# A nanobody against a cystatin domain from Acrobeloides nanus

An exposed isoleucine on a strand of the cystatin domain-containing protein from Acrobeloides nanus marks the site studied here, with a glutamate two residues away and a helix and loops nearby. All structures and binding effects were predicted by computation, and none was measured experimentally.

Target sequence: MNKRLYALFLFSVFCWYNIFVSGQCSLPGGICNQDPNSTEFQNVLKLALDEFNTKEQKNCDCLYETISVSNVSSQVVAGLLWRFEAVVAPNCDKGVQPQAYNFTVWIKVNGEAPEITWTPA

Starting nanobody: QVQLVESGGGSVQAGGSLRLSCAASGVTSGIRHMGWFRQAPGKQREFVAAIKVSNGRTYYADSVKGRFTITRDNAKNTMYLQMDSLKPEDTAVYYCNAYRVDYLGNNYTYWGQGTQVTVSS

Predicted complex (target, then binder):
């Protein structure tokens, strides 16, 4: 079996399917806007905030809390790659300055721990 | 189900002032933060200001600190954004936002439809 022909066939089927159903997120590698209120994203947000606090705040009495979440999307890439913006601030009175971060959470298919990163927005 | 309705947008000369309002209705128990975001053409929605419902603590983006003031009227379930010393770069659609956590710990994000603010030089 020719692997190049098989790959081209699968790509054609996905492209046709997206045209018919009018959705970007059906394409392999396509980016889909996602509902921040979905159960799936609740888990992603928890993972991201837990990792953020582990790396950025060592005082359990002053953990960062989420002020708001926006611009949630996902992308199928050997798992799911989630992107979102969250505004966070410490849950204590330490000269509170909210900061927006762009989070990336990669949930892999192979069972490895998620890869979680963030950059200032 | 939370419904948010913004009002008070409009056009103003640079250096002028506007006051935005956001009325919240529906299932308002568990709202932890209310706030304002804005979106200029071609840009992602960005954080402007928020107020913590339980204690009235306020949060501001650096770009608006000292010029904008967020307040909340508990009796009317209404939040306000007083915008002073407006600049052309404040031109955007302004969105009311609410972040709610229910008794089971589920997170919910709600948005209004937006109100246009235009600042001419």
């Amino acid at each position: 079996m020719n692997k190049r022909l098989y790959a081209l066939f699968l790509f054609s089927v996905f492209c046709w399917y997206n045209i018919f159903v009018s959705g970007q997120c059906s394409l392999p590698g396509g980016i889909c806007n996602q509902d921040p209120n979905s159960t799936e994203f609740q888990n992603v947000l928890k993972l991201a905030l837990d990792e953020f606090n582990t790396k950025e705040q060592k005082n359990c009495d002053c953990l960062y809390e989420t002020i708001s979440v926006s611009n949630v999307s996902s992308q199928v890439v050997a798992g799911l790659l989630w992107r979102f913006e969250a505004v966070v601030a410490p849950n204590c009175d330490k000269g509170v300055q909210p900061q927006a971060y762009n989070f990336t959470v990669w949930i892999k298919v192979n069972g490895e721990a998620p890869e979680i990163t963030w950059t200032p927005a | 189900q939370v419904q948010l309705v913004e009002s008070g947008g409009g056009s103003v000369q640079a250096g002028g002032s506007l006051r935005l309002s956001c009325a919240a209705s529906g299932v308002t128990s568990g709202i932890r933060h209310m706030g304002w975001f804005r979106q200029a053409p071609g840009k992602q929605r960005e954080f402007v200001a928020a107020i913590k419902v339980s204690n009235g603590r306020t949060y501001y983006a650096d770009s608006v600190k000292g010029r904008f003031t967020i307040t909340r009227d508990n009796a009317k379930n209404t939040m306000y954004l007083q915008m002073d010393s407006l600049k052309p770069e404040d031109t955007a659609v302004y969105y009311c936002n609410a972040y709610r956590v229910d008794y089971l710990g589920n997170n919910y994000t709600y948005w209004g439809q937006g109100t246009q603010v235009t600042v001419s030089s």

Residues are numbered sequentially along each chain, without an antibody numbering scheme. Each trial altered the baseline, the best design up to that point.

## Contacts with the hydrophobic patch and the helix

The first trial made Y59->N in the binder's CDR2, where tyrosine lay against target I67, A89 and P98. Predicted binding was greatly reduced, and no reliable pose emerged. A small polar amide probably could not cover this hydrophobic patch as the ring had.

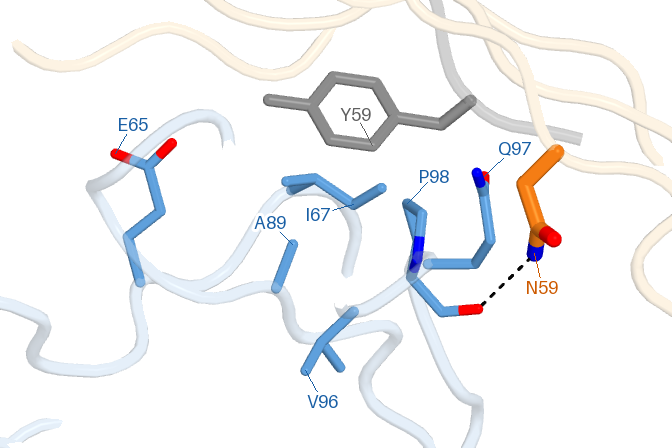
Y59->N near target I67, A89 and P98, with the old side chain gray, the new one orange and target residues blue. Throughout, dashed lines are the polar contacts of just the one model drawn; only those that persist from model to model count as bonds in the text.

Binder N107, in CDR3, hydrogen-bonded to Q42 of the target helix through both backbone and side chain. With N107->V, the modelled interaction became much weaker. The complex was too uncertain to assign contacts, but valine branches close to the backbone and may have disturbed the loop's approach to Q42.

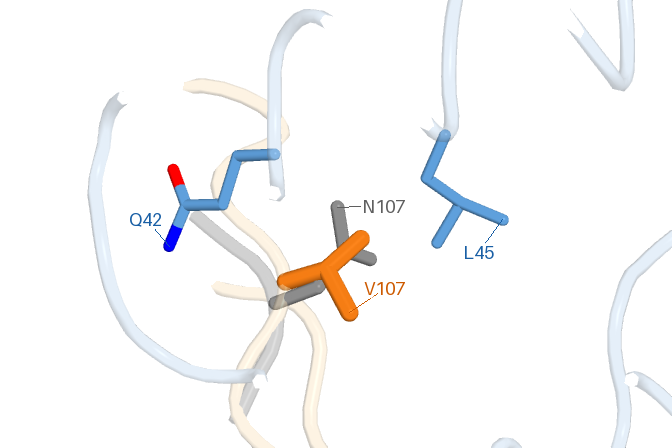
N107->V beside target Q42 and L45.

## Along the central strand

Y99->F removed the hydroxyl from a CDR3 tyrosine resting on target T66. The predicted effect was positive, and this design became the baseline. Phenylalanine touched both T66 and I67, although binder R57 lost its salt bridge to target D93. The position seemed to suit a purely nonpolar side chain.

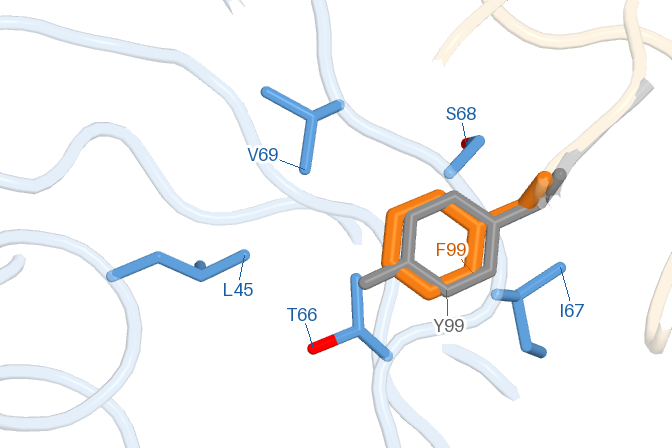
Y99->F beside target T66 and I67.

The next trial, K52->L/F99->W, replaced the CDR2 lysine paired with target E65 and enlarged the ring lying on T66 and I67. It was computed to be highly unfavorable, with no dependable pose. Leaving E65 without its lysine partner and crowding the strand with an indole were both plausible causes that this trial could not separate.

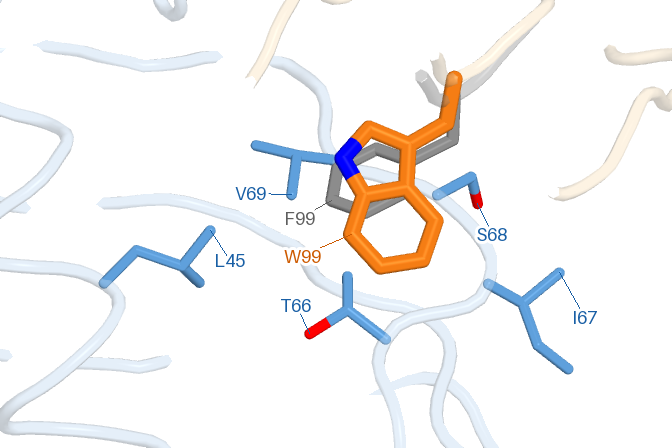
F99->W, from the variant laid onto the earlier design's pose, near target T66, I67 and S68.

In H33->W/G105->Y, the CDR1 histidine had hydrogen-bonded to target E65 and packed on E65 and I67, while the CDR3 glycine only grazed K46. The pair was expected to reduce affinity. Tryptophan kept those contacts and reached A89, tyrosine remained peripheral, and binder R32 gained a salt bridge to E65. However, binder Y59 lost I67 and A89, and F47 lost V87. The indole may have displaced its neighbors, though neither substitution was tested alone.

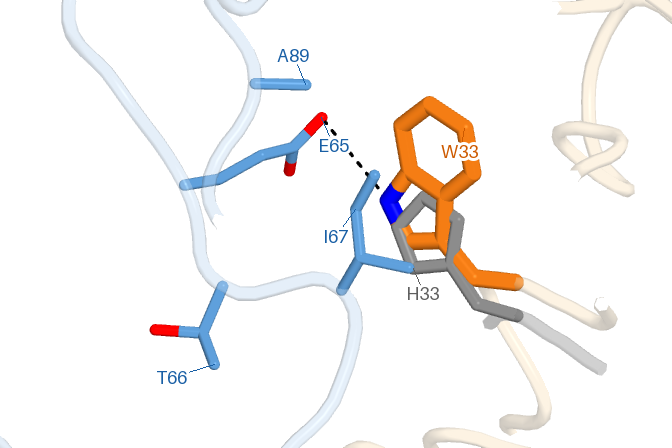
H33->W among target E65, T66, I67 and A89.

F99->L exchanged the binder's ring over target T66 and I67 for an aliphatic side chain. Predicted binding improved, and leucine was carried forward. It packed on I67 and S68, while binder R32 gained a salt bridge to E65 and a hydrogen bond to the T66 backbone, and H33 lost its hydrogen bond to E65. A smaller hydrophobic group may have let the loops settle more closely onto the strand.

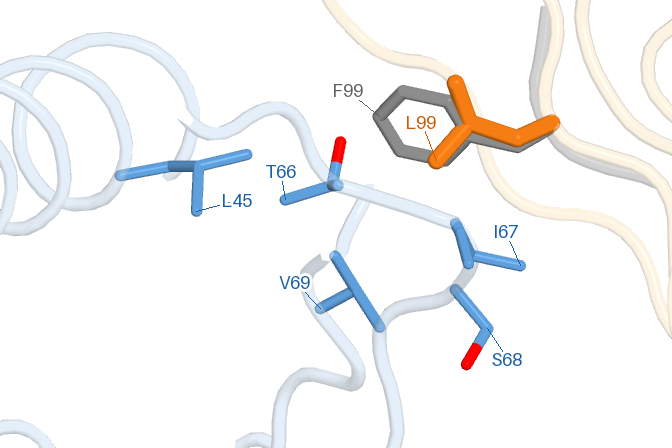
F99->L alongside target T66, I67 and S68.

## CDR3 against the N37 loop

Y108->N/Y110->T removed two CDR3 rings, the first packed on target N37 and the second only brushing it. The predicted effect was strongly negative, and the binder could not be placed with confidence. The small polar replacements may have sacrificed packing on N37 or support for CDR3 itself.

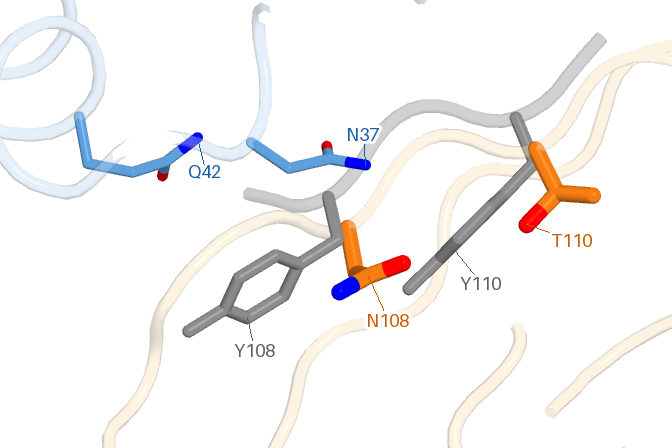
Y108->N/Y110->T near target N37 and Q42.

Before N107->E/Y108->L, the binder's asparagine touched target L45 and hydrogen-bonded to T66 and, through its backbone, to Q42; the tyrosine lay on N37. The modelled interaction grew stronger, making this the new baseline. Glutamate kept both hydrogen bonds without the L45 contact, and leucine still covered N37, so a ring was not essential there. Binder N106 gained a hydrogen bond to K46, while the R32 bond to T66 and L99 packing on I67 disappeared. The new bond to the helix may have helped, but neither substitution could be credited individually.

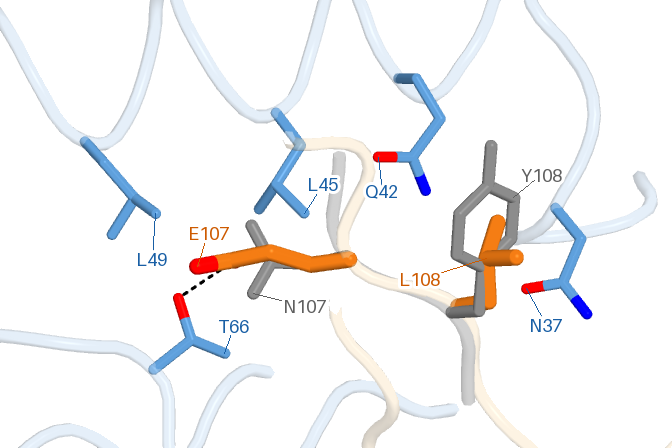
N107->E/Y108->L with target N37, Q42, L45 and T66.

G105->D/T109->Q changed the CDR3 glycine at the fringe of target K46 and a threonine that packed on P36 and bonded through its backbone to N37. The combination was computed to be unfavorable. Aspartate hardly engaged K46. Glutamine retained the threonine's contacts and extended to S68 and V69, hydrogen-bonding to the V69 backbone, but binder framework residue W111 lost target S70. The longer side chain may have intruded on that packing.

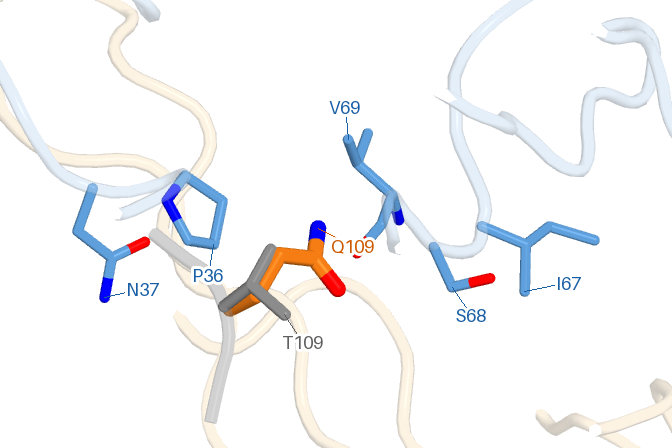
T109->Q between target P36 and N37 and the strand bearing S68 and V69.

## The patch and the margins of the site

Y59->E put a charge in place of the CDR2 ring spanning target I67, A89 and P98. Predicted binding fell sharply. Glutamate touched only P98, which, together with the asparagine result, suggested that this patch needed broad nonpolar coverage.

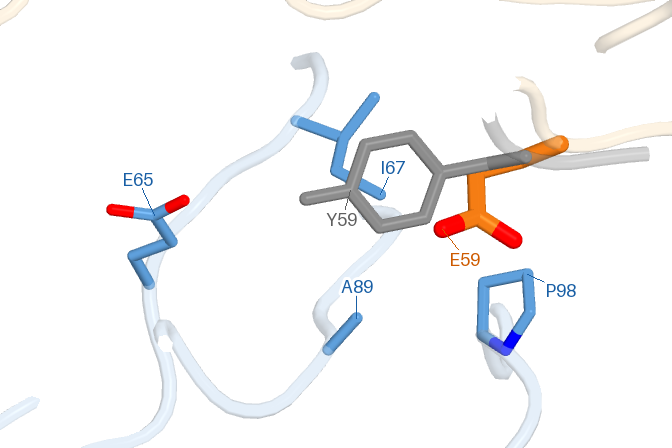
Y59->E facing target I67, A89 and P98.

T109->Q was then tried alone, replacing the binder threonine against target P36 and N37. It was expected to reduce affinity. Glutamine kept the N37 bond and again reached S68 and V69, but P36 packing was lost, as was the W111 contact with S70. Gains elsewhere, including the R32 bond to T66, apparently did not compensate.

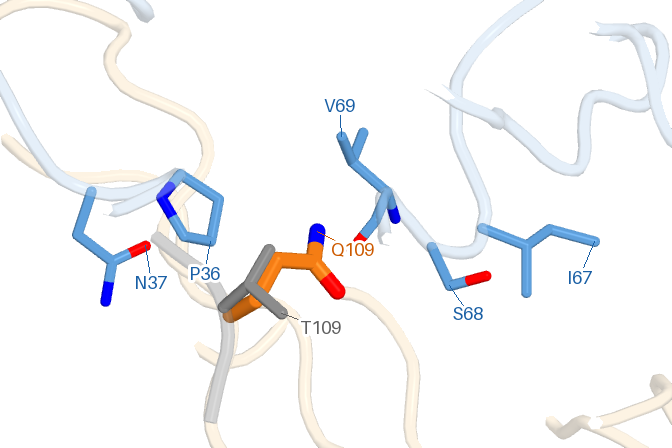
T109->Q near target P36, N37, S68 and V69.

On its own, G105->D, at the binder glycine skimming target K46, left predicted binding essentially unchanged. Aspartate formed no salt bridge, although neighboring L104 gained a backbone hydrogen bond to K46. This pointed to glutamine as the liability in the earlier pair.

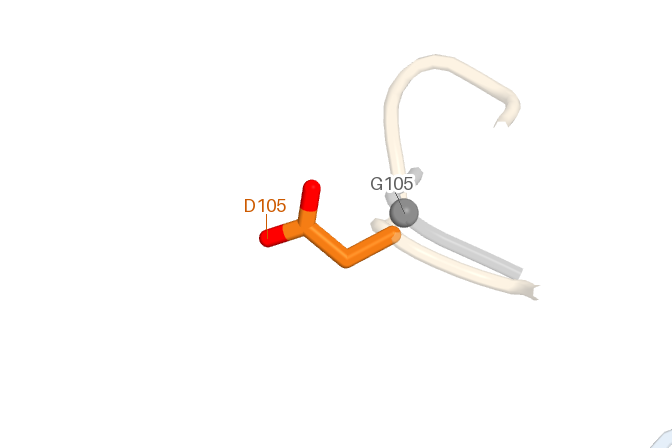
G105->D, with no target residue close enough to be drawn.

S29->D altered a CDR1 serine with no persistent target contact. The predicted effect was neutral. Aspartate also stayed clear of the target, presumably leaving its charge in solvent.

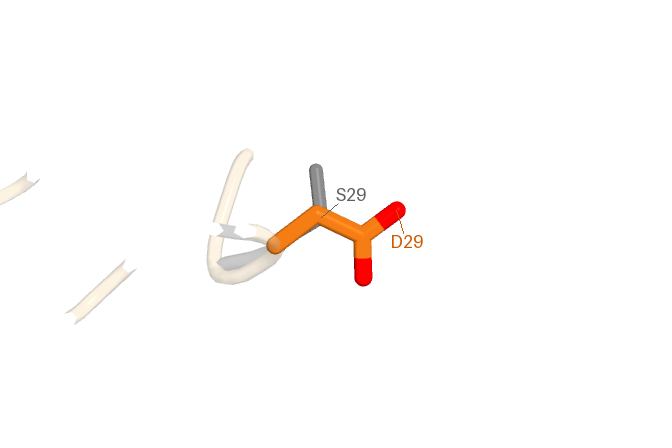
S29->D, with no target residue near enough to show.

G30->S/T109->Q combined a change at a noncontacting CDR1 glycine with replacement of the threonine on target P36 and N37. The modelled interaction weakened. Serine found no steady partner, glutamine again traded P36 for S68 and V69, and binder K65 lost its hydrogen bond to target Q97. W111 parted from S70, as in every design bearing Q109, suggesting a shared cause.

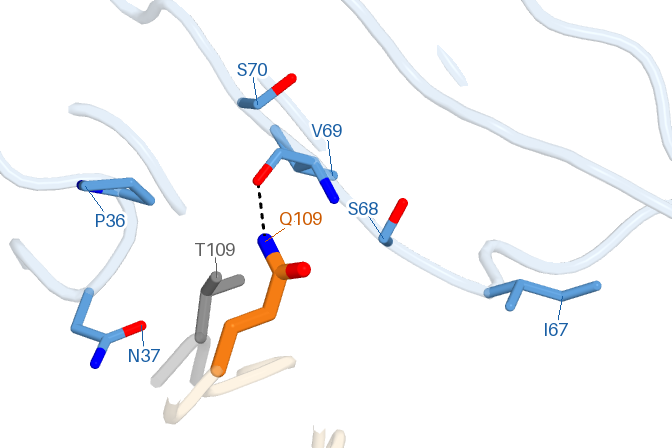
T109->Q with target P36, N37, V69 and S70.

T109->I gave the same binder position, beside target P36 and N37, a nonpolar side chain branched like threonine. Predicted binding was about the same, so threonine stayed. Isoleucine preserved both contacts and added V69 without dislodging W111. Compact shape seemed to matter more than the hydroxyl.

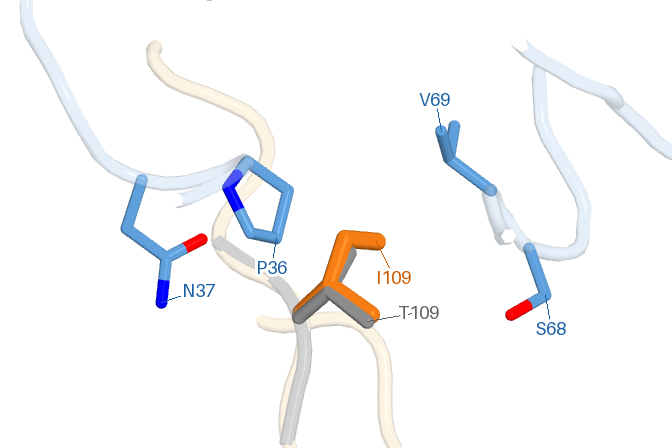
T109->I beside target P36, N37 and V69.

## Between the strand and the helix

H33->F replaced the CDR1 histidine, which by now packed on target E65 and I67 without a hydrogen bond. The substitution was computed to be neutral and was not retained. Phenylalanine added contact with T66 while binder R32 lost its bond to the T66 backbone, and the two effects may have offset each other.

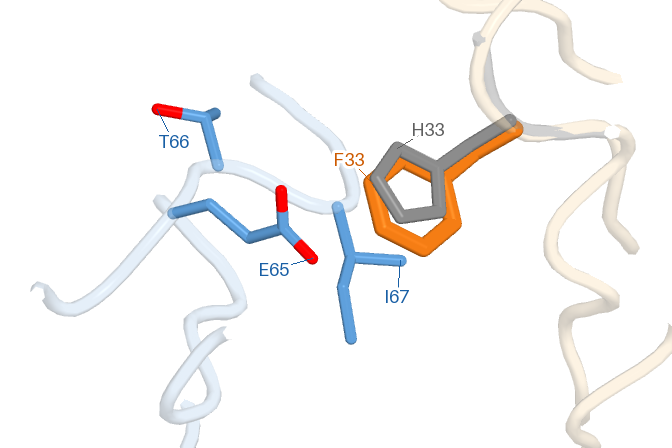
H33->F over target E65, T66 and I67.

Binder E107 hydrogen-bonded to target T66 and, through its backbone, to Q42. E107->L was expected to leave affinity much as it was, and the baseline stood. Leucine kept the backbone bond and packed on L45 and T66, while binder L99 regained I67. Packing could apparently replace the polar contact, so the earlier valine result more likely reflected shape than hydrophobicity, although the background also differed.

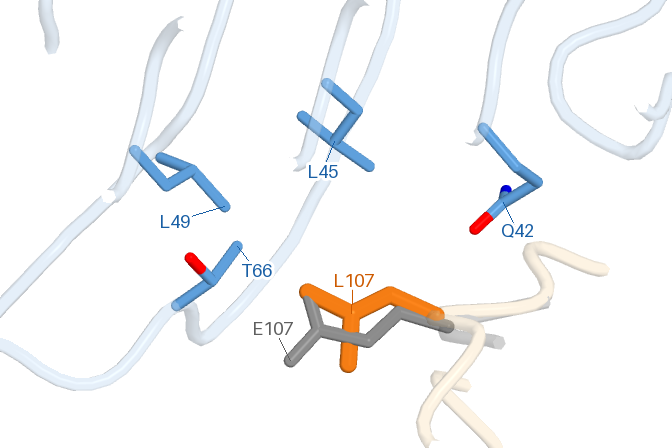
E107->L among target Q42, L45, L49 and T66.

N106->T changed a CDR3 asparagine that lay against target Q42 and hydrogen-bonded to K46. Predicted binding was reduced. Threonine kept the Q42 packing but lost the K46 bond, probably because its hydroxyl could not reach as far as the amide.

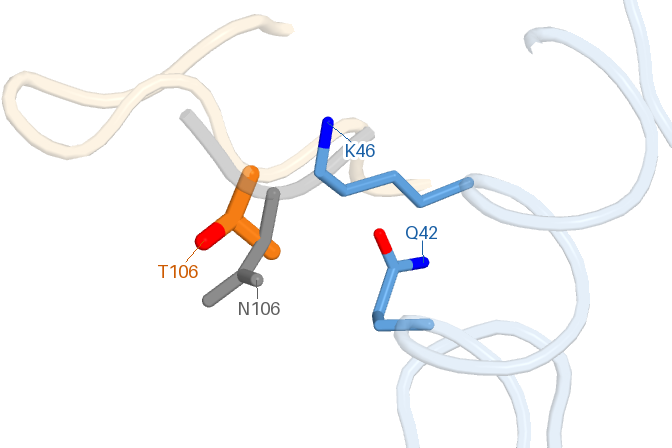
N106->T beside target Q42 and K46.

## The resulting interface

The best design carried Y99->L/N107->E/Y108->L. Its predicted binding was far better than that of the starting nanobody, and its interface was modelled with confidence.

Final nanobody: QVQLVESGGGSVQAGGSLRLSCAASGVTSGIRHMGWFRQAPGKQREFVAAIKVSNGRTYYADSVKGRFTITRDNAKNTMYLQMDSLKPEDTAVYYCNALRVDYLGNELTYWGQGTQVTVSS

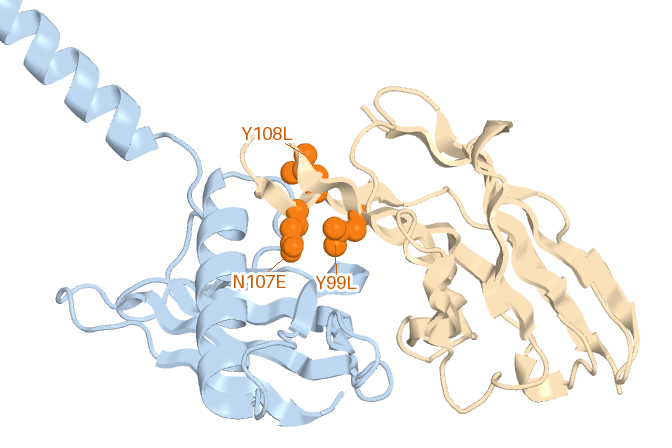
The final complex, with the target pale blue, the binder pale orange and side chains that differ from the start as orange spheres.

The predictions favor a binder that covers target I67, A89 and P98 with an aromatic ring at position 59 and meets the strand around T66 with a modest hydrophobe at 99, where leucine did best. A single ring suffices at 33. K52 pairs with target E65 and is prudently kept, though it was never changed alone.

In CDR3, they favor asparagine at 106 to reach target K46, glutamate or leucine at 107 with the backbone bond to Q42 intact, and a side chain such as leucine at 108 to cover N37. Position 109 suits compact threonine or isoleucine, which fits against P36 and leaves W111 on S70. Acidic residues at 29 and 105 brought no predicted gain.

The models argue against asparagine or glutamate at 59, valine at 107, glutamine at 109 and threonine at 106. Tryptophan at 33 or 99 and small polar residues at 108 and 110 also merit caution, although they were seen only in paired substitutions.